# Mutations in a nanobody designed against ribosomal protein uL22

The target is uL22, a protein of the large subunit of the bacterial ribosome. The site is a largely helical surface where hydrophobic side chains lie among charged and polar ones.

Target sequence: MEARARARYVRLSPRKIGRVIDLVRGKGVGEALQLLKFLPKRAAVPVEKTIRSAVANAVHNTEGRRIDPDQLWIKEIRVDGGATMKRWRARAMGRANLIRKRTSHITVVVSEQEGEGEES

Starting nanobody (VHH) sequence: EVQLVESGGGLVQPGRSLTLSCAASGSTFSKYPMGWYRQAPGKQRELVAAILGKSTLYADSVKGRFTISRDNAKNSIYLQMNSLRPEDTALYYCARLKSYYDDDFYWGQGTQVTVSS

Predicted complex (target, then binder):
Amino acid sequence: MEARARARYVRLSPRKIGRVIDLVRGKGVGEALQLLKFLPKRAAVPVEKTIRSAVANAVHNTEGRRIDPDQLWIKEIRVDGGATMKRWRARAMGRANLIRKRTSHITVVVSEQEGEGEES
Amino acid sequence: EVQLVESGGGLVQPGRSLTLSCAASGSTFSKYPMGWYRQAPGKQRELVAAILGKSTLYADSVKGRFTISRDNAKNSIYLQMNSLRPEDTALYYCARLKSYYDDDFYWGQGTQVTVSS
């Protein structure tokens, strides 16, 4: 049993998101959510929200069977580079500069399979 | 109600090692994540490392040099700090998440680590 979620066009660079997702890859969902509270919210919240969305999808997909979140683990988590957002900033003398902002896509897959086994 | 007591800080030369300890009292130790933060003068408090069960987190600045560990029998966590640098100079705090649903922490009093020639 697997469930997936994506967050698209997150306004934080893939490098910054990558460091957060590396910390939670392969962990139990409850464990990951607790550890994320130690991190700055700007980077941690987008990852947390995507994990919670994948859990909600898992609960939805079971057709009324109770899912214990403590039995879910993060089977896959990755970040991909999103589109660069382009913004114009006004300058003196009527000129404008192009500003580029990187975005990210976050993918999370959770599984009900027992991932307990070897030490990480 | 939970008390956290740090120890092991001191003055050391660059390149040397220190081990910090944090003993917890009172409540269920093993169910909640614990960790180390540090604050240098004029800077914001920052995460150093955290642990829950077998899972660990490290700040990028300390990866490969610092190791967090846990001894549930002694209700303690430890921070092994190797290859210390002057920029590691800070007041180091032990912290424990108060509850699963809360963003708040119990804090220790802090132990000073000074890395200087």

On the target, Leu23, Leu35, Phe38 and Leu39 form the hydrophobic patch, bordered by Arg19, Lys27, Glu31, Gln34, Lys37 and Lys41. The nanobody meets this site with its three complementarity-determining regions (CDRs) and part of its framework. Residues are numbered sequentially along each chain, not by an antibody scheme. All structures and binding effects described here are inferred by computation, and none is measured. Each mutant is made from and compared with the parent sequence, meaning the best design up to that point.

(1) Lys54→Ser + Leu97→Gly + Asp103→Trp. In the binder, Lys54 of CDR2 touches target Glu119, while in CDR3 Leu97 rests against target Lys37 and Asp103 forms salt bridges with Lys37 and Lys41. The predicted effect is negative. The mutant cannot be placed reliably on the target. Lost charge pairing and packing around Lys37 may contribute, but the three mutations are not separated.

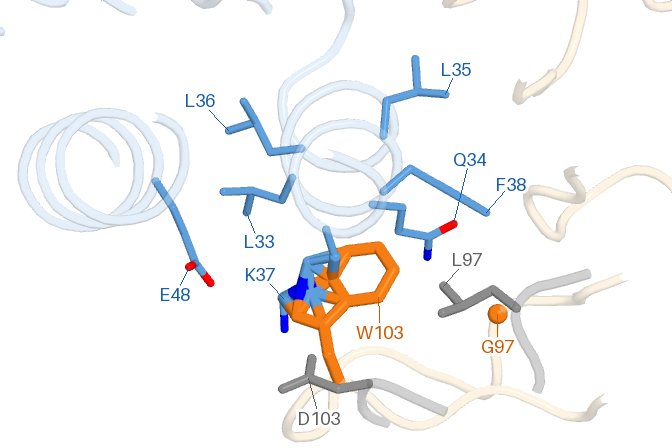
Asp103→Trp and Leu97→Gly near target Gln34, Lys37 and Phe38, with old side chains in gray, new ones in orange and target residues in blue. Only one of the repeated predictions is pictured each time, with dashes for its possible hydrogen bonds; the discussion ignores those that don't recur across predictions.

(2) Ser55→Lys. This CDR2 serine lies against target Lys27 and Glu31 and hydrogen-bonds to the glutamate. The mutation has a strongly negative predicted effect and leaves the binding geometry uncertain. Although lysine could in principle pair with Glu31, it probably cannot replace a short hydroxyl side chain at such close range.

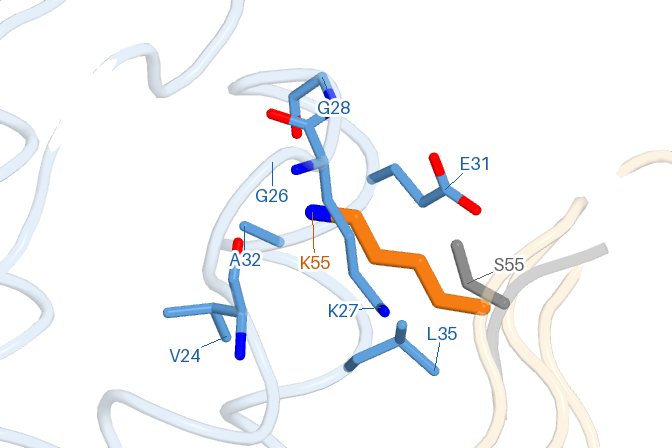
Ser55→Lys laid onto the parent's pose, near target Lys27, Glu31 and Leu35.

(3) Lys54→Ser + Tyr100→Ser + Phe105→Tyr. Binder Lys54 contacts target Glu119, and the CDR3 rings of Tyr100 and Phe105 meet target Gln34 and Phe38, respectively. The predicted effect is large and negative, and no dependable complex emerges. Shrinking one ring to serine and making the other more polar may both cost packing.

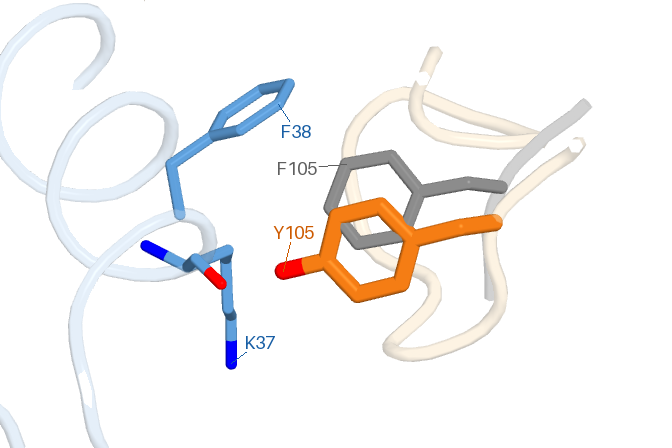
Phe105→Tyr beside target Lys37 and Phe38.

(4) Ser55→Tyr + Asp103→Glu + Phe105→Tyr. The original residues supply a hydrogen bond to target Glu31, salt bridges to Lys37 and Lys41, and contact with Phe38, in that order. Together the mutations have a strongly negative predicted effect, and the new contacts are unresolved. Glutamate preserves the charge, so altered size and hydrogen bonding are likelier causes, perhaps including the loss of the small serine.

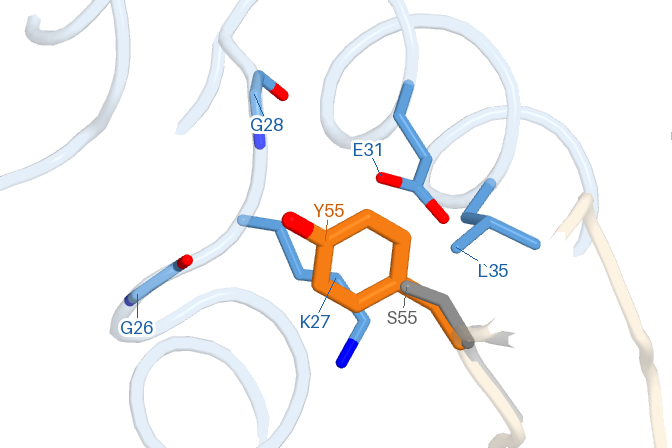
Ser55→Tyr laid onto the parent's pose, near target Lys27, Glu31 and Leu35.

(5) Leu52→Phe. This CDR2 leucine sits against target Glu31, Gln34 and Leu35. Here the predicted effect is negative, with no well-defined binding mode. Phenylalanine keeps the position hydrophobic, but its rigid ring may be harder to accommodate among this parent's other side chains.

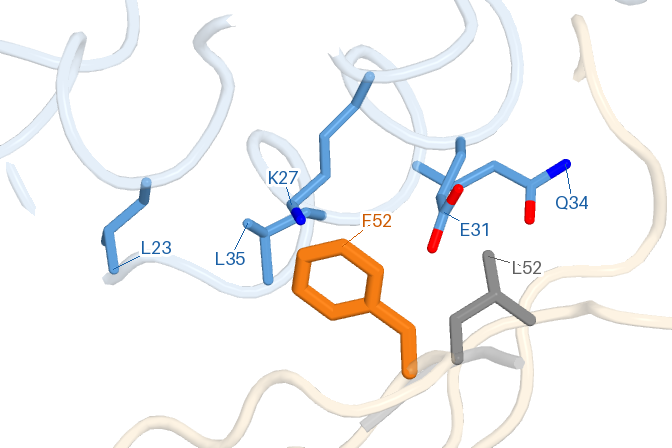
Leu52→Phe with target Glu31, Gln34 and Leu35.

(6) Pro33→Trp. The proline, in CDR1, touches target Gln34 and Phe38. Replacing it has a negative predicted effect, and the nanobody's position becomes uncertain. A bulky indole probably fits this face of the helix less well than the compact proline ring.

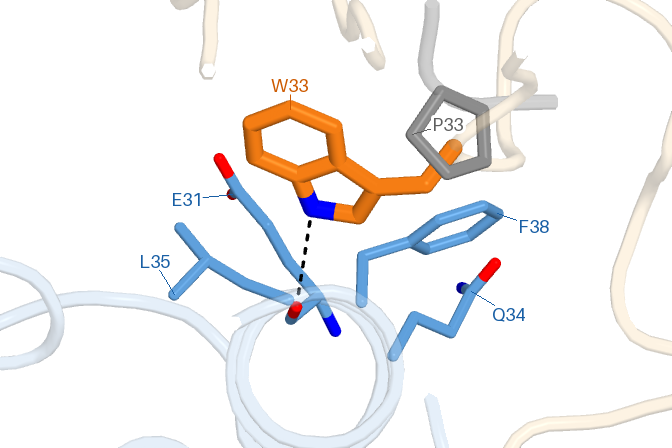
Pro33→Trp with target Glu31, Gln34, Leu35 and Phe38.

(7) Phe105→Tyr. Binder Phe105 makes an aromatic contact with target Phe38. On its own, the mutation has a negative predicted effect and yields no reliable complex. The only addition is a hydroxyl, which may be costly to bury without a hydrogen-bond partner. This could also account for part of the losses in mutants 3 and 4.

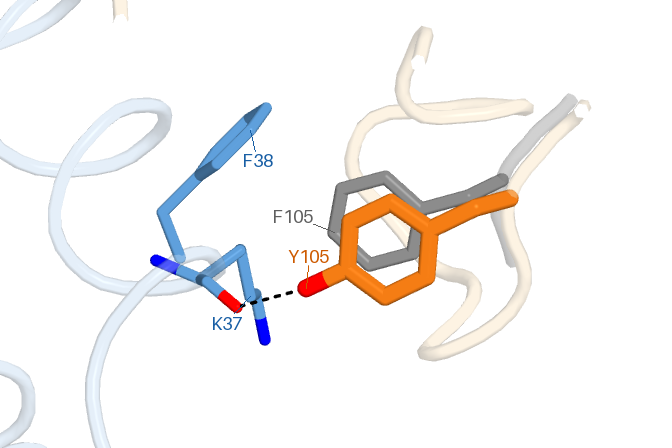
Phe105→Tyr next to target Lys37 and Phe38.

(8) Gly53→Arg. This CDR2 glycine has no consistent contact with the target. The predicted effect is positive, and Arg53 enters the parent sequence. The arginine only grazes target Glu31, but binder Lys54 and Ser55 gain backbone hydrogen bonds to that residue. Farther away, binder Leu97 gains contact with target Phe38, while Asp103 loses its salt bridge to target Lys41. Replacing a flexible glycine may steady the loop, and a positive charge should suit the nearby glutamate.

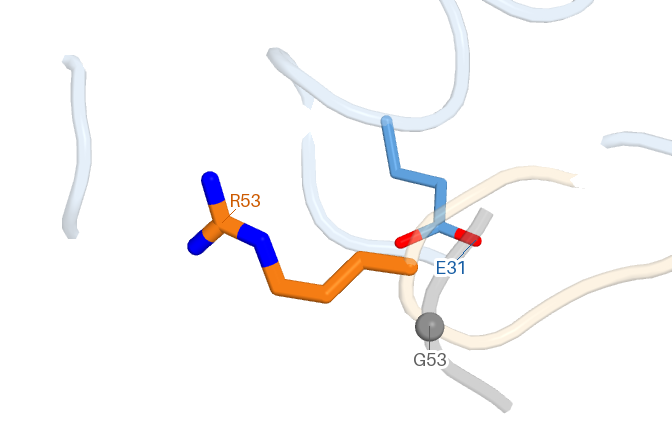
Gly53→Arg near target Glu31.

(9) Pro33→Tyr + Lys54→Arg + Leu57→Tyr. Binder Pro33 touches target Gln34 and Phe38, Lys54 has a backbone hydrogen bond to target Glu31, and Leu57 of CDR2 covers target Leu23, Leu35 and Leu39. The predicted effect is strongly negative.

The nanobody shifts on the site. Tyr33 hydrogen-bonds to target Glu31 and Gln34, and binder Lys31 gains a salt bridge to target Asp70. However, Arg54 has no stable contact, Tyr57 retains only Leu39, and binder Leu52 leaves target Gln34 and Leu35. The new polar contacts apparently do not compensate for the packing lost on the leucine patch.

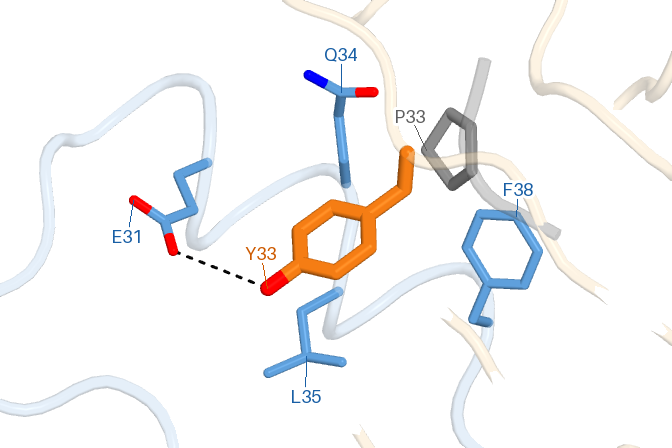
Pro33→Tyr with target Glu31, Gln34, Leu35 and Phe38.

(10) Ser55→Asp + Tyr100→Asn + Asp103→Phe. In the parent, Ser55 hydrogen-bonds to target Glu31, Tyr100 meets target Gln34 through packing and a backbone hydrogen bond, and Asp103 just reaches target Lys37. A large negative effect is predicted, without a trustworthy geometry. Asp55 may repel Glu31, and Phe103 removes an acid from beside the target's lysines, though neither is tested alone.

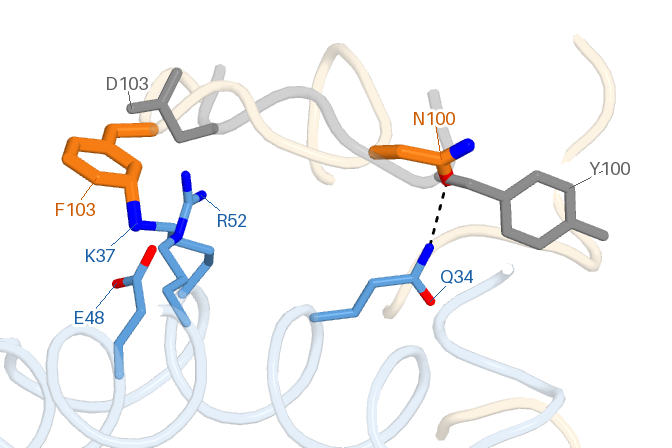
Asp103→Phe and Tyr100→Asn near target Gln34 and Lys37.

(11) Tyr100→Leu. The tyrosine lies against target Gln34 and makes a backbone hydrogen bond with it. The predicted effect is neutral, so the parent sequence keeps Tyr100. Leucine preserves the packing without the hydrogen bond, which suggests that this contact does not require an aromatic ring.

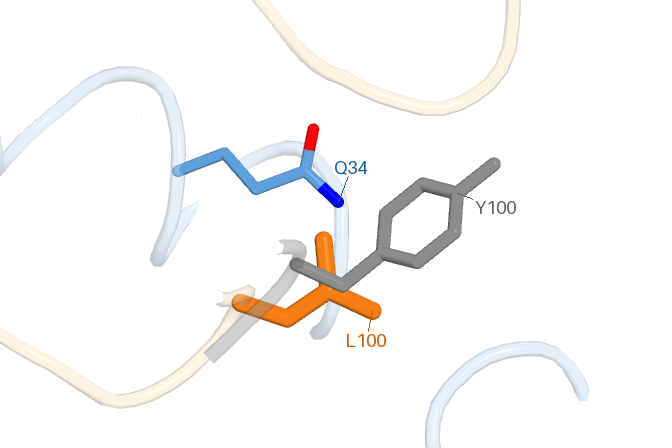
Tyr100→Leu beside target Gln34.

(12) Leu52→Phe + Leu57→Ile + Tyr100→Leu. Binder Leu52 contacts target Glu31, Gln34 and Leu35, Leu57 covers the target's leucine patch, and Tyr100 meets target Gln34. The combination has a positive predicted effect, and all three mutations join Arg53 in the parent sequence.

Phe52 and Ile57 keep their predecessors' partners, and Leu100 makes backbone hydrogen bonds to target Gln34 and Lys37. Binder Arg53 and Ser55 settle against target Glu31, and Asp103 recovers its salt bridge to target Lys41. In exchange, Ser55 loses its backbone hydrogen bond, and Leu97 leaves target Gln34 and Phe38. Because Phe52 alone is unfavorable in the starting design and Leu100 alone is neutral, the gain may come from Ile57 or from the residues fitting better together.

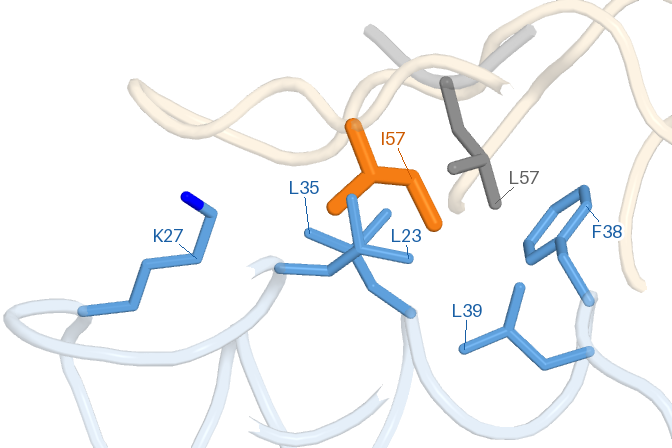
Leu57→Ile with target Leu23, Leu35 and Leu39.

(13) Gly35→Asn. This glycine in the binder's CDR1 makes only marginal contact with target Phe38. The predicted effect is strongly negative, and the mutant has no reliable placement. The absence of a side chain probably leaves room for the target's ring, which asparagine would crowd with a polar amide.

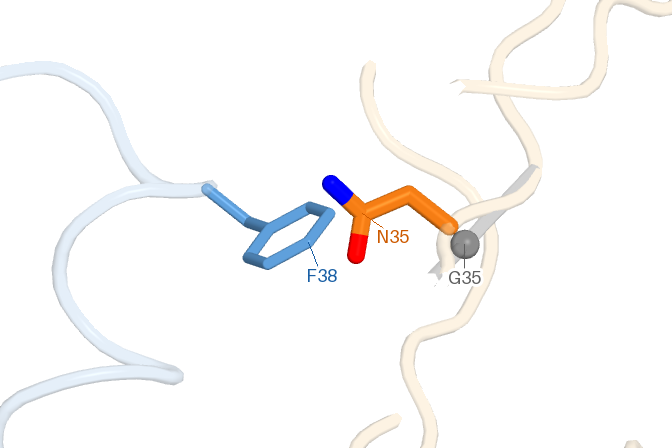
Gly35→Asn laid onto the parent's pose, beside target Phe38.

(14) Ile51→Phe. The isoleucine, in CDR2, lightly brushes target Leu35. Essentially no change is predicted, and the parent sequence retains Ile51. Phenylalanine makes the same faint contact, so this side chain probably contributes little to the interface.

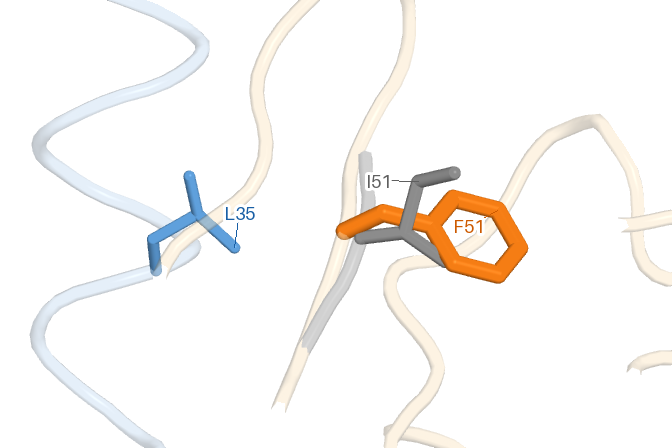
Ile51→Phe near target Leu35.

(15) Ser55→Gly. The serine contacts target Lys27 and hydrogen-bonds to Glu31. Removing its side chain has a large negative predicted effect and leaves the complex poorly defined. Bulk cannot explain this result. Loss of the hydroxyl's bond to Glu31 is a plausible cause shared with the lysine, tyrosine and aspartate mutants, and glycine may also loosen the loop.

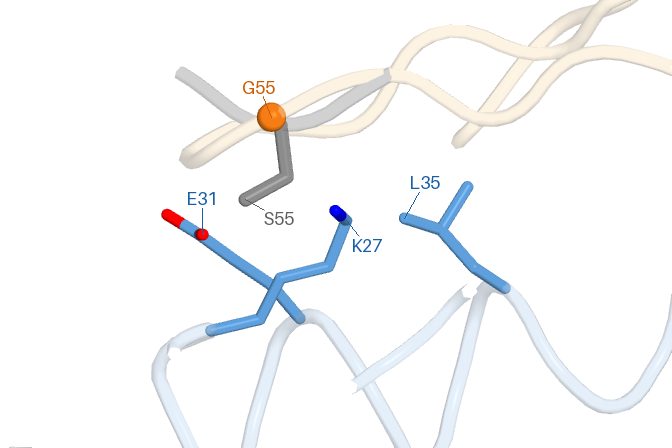
Ser55→Gly laid onto the parent's pose, near target Lys27, Glu31 and Leu35.

(16) Phe52→Lys. The binder's ring lies across target Glu31, Gln34 and Leu35. The predicted effect is strongly negative, and no contacts can be assigned with confidence. Placing a charge against Leu35 and giving up the ring's packing probably outweigh any attraction to Glu31.

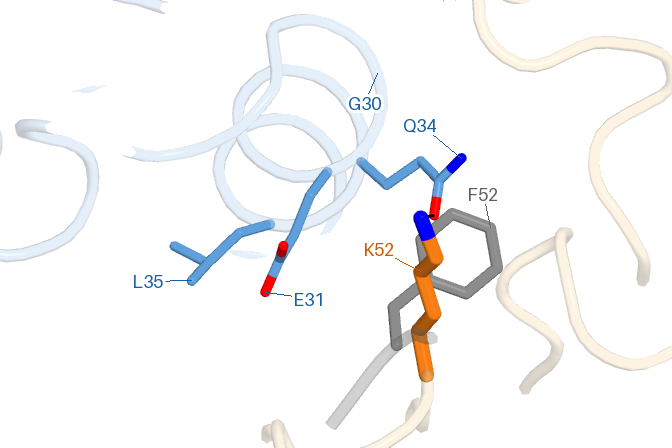
Phe52→Lys with target Glu31, Gln34 and Leu35.

(17) Phe52→Tyr + Leu100→Phe + Asp103→Leu. Binder Phe52 covers target Glu31, Gln34 and Leu35, and Leu100 has backbone hydrogen bonds to target Gln34 and Lys37. Asp103 touches target Lys37 and pairs with Lys41. This set has a large negative predicted effect, with an uncertain binding mode. Leu103 cannot form the salt bridge, and Tyr52 may bury a hydroxyl, but the share of each mutation is unknown.

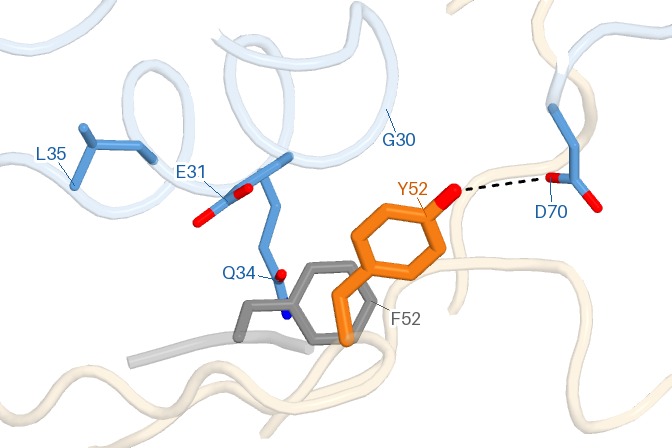
Phe52→Tyr with target Glu31, Gln34 and Leu35.

The best design overall is mutant 12, which carries Leu52→Phe + Gly53→Arg + Leu57→Ile + Tyr100→Leu. Relative to the starting nanobody, the predicted effect is strongly positive, and the interface is modelled with confidence.

Final sequence: EVQLVESGGGLVQPGRSLTLSCAASGSTFSKYPMGWYRQAPGKQRELVAAIFRKSTIYADSVKGRFTISRDNAKNSIYLQMNSLRPEDTALYYCARLKSLYDDDFYWGQGTQVTVSS

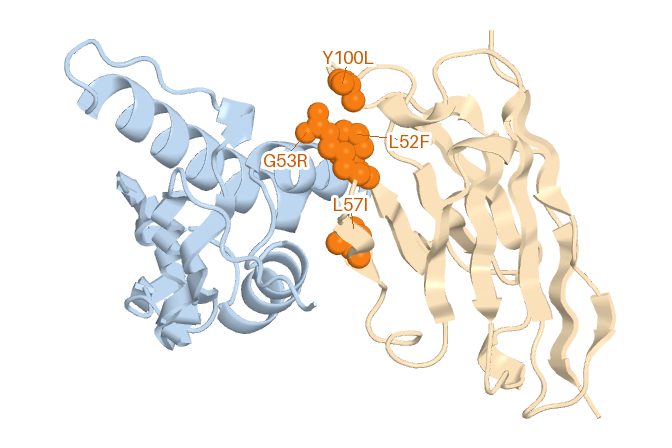
The whole final complex, with the target in pale blue, the binder in pale orange and the side chains that differ from the start as orange spheres.

Against this target, the predictions favor a binder that surrounds Phe38 with a close-fitting, mostly nonpolar surface. Binder Pro33, Tyr37, Leu47, Ala50 and Phe105 provide it, with Tyr37 also hydrogen-bonding to the target backbone and Gly35 apparently leaving room for the ring. The three framework residues in this group are never mutated, so their role rests on modelled contacts alone. Over the target's leucine patch, the predictions favor hydrophobic side chains at binder positions 52 and 57, best as phenylalanine and isoleucine in combination with Arg53 and Leu100.

At the polar border, they favor Ser55 and Arg53 beside target Glu31, leucine or tyrosine at position 100 against target Gln34, and Asp103 near target Lys37 and Lys41, although position 103 is changed only alongside others. They disfavor replacing Ser55, adding bulk at binder positions 33 or 35, placing lysine at 52, adding a hydroxyl at 105, and trading hydrophobic coverage for extra polar contacts.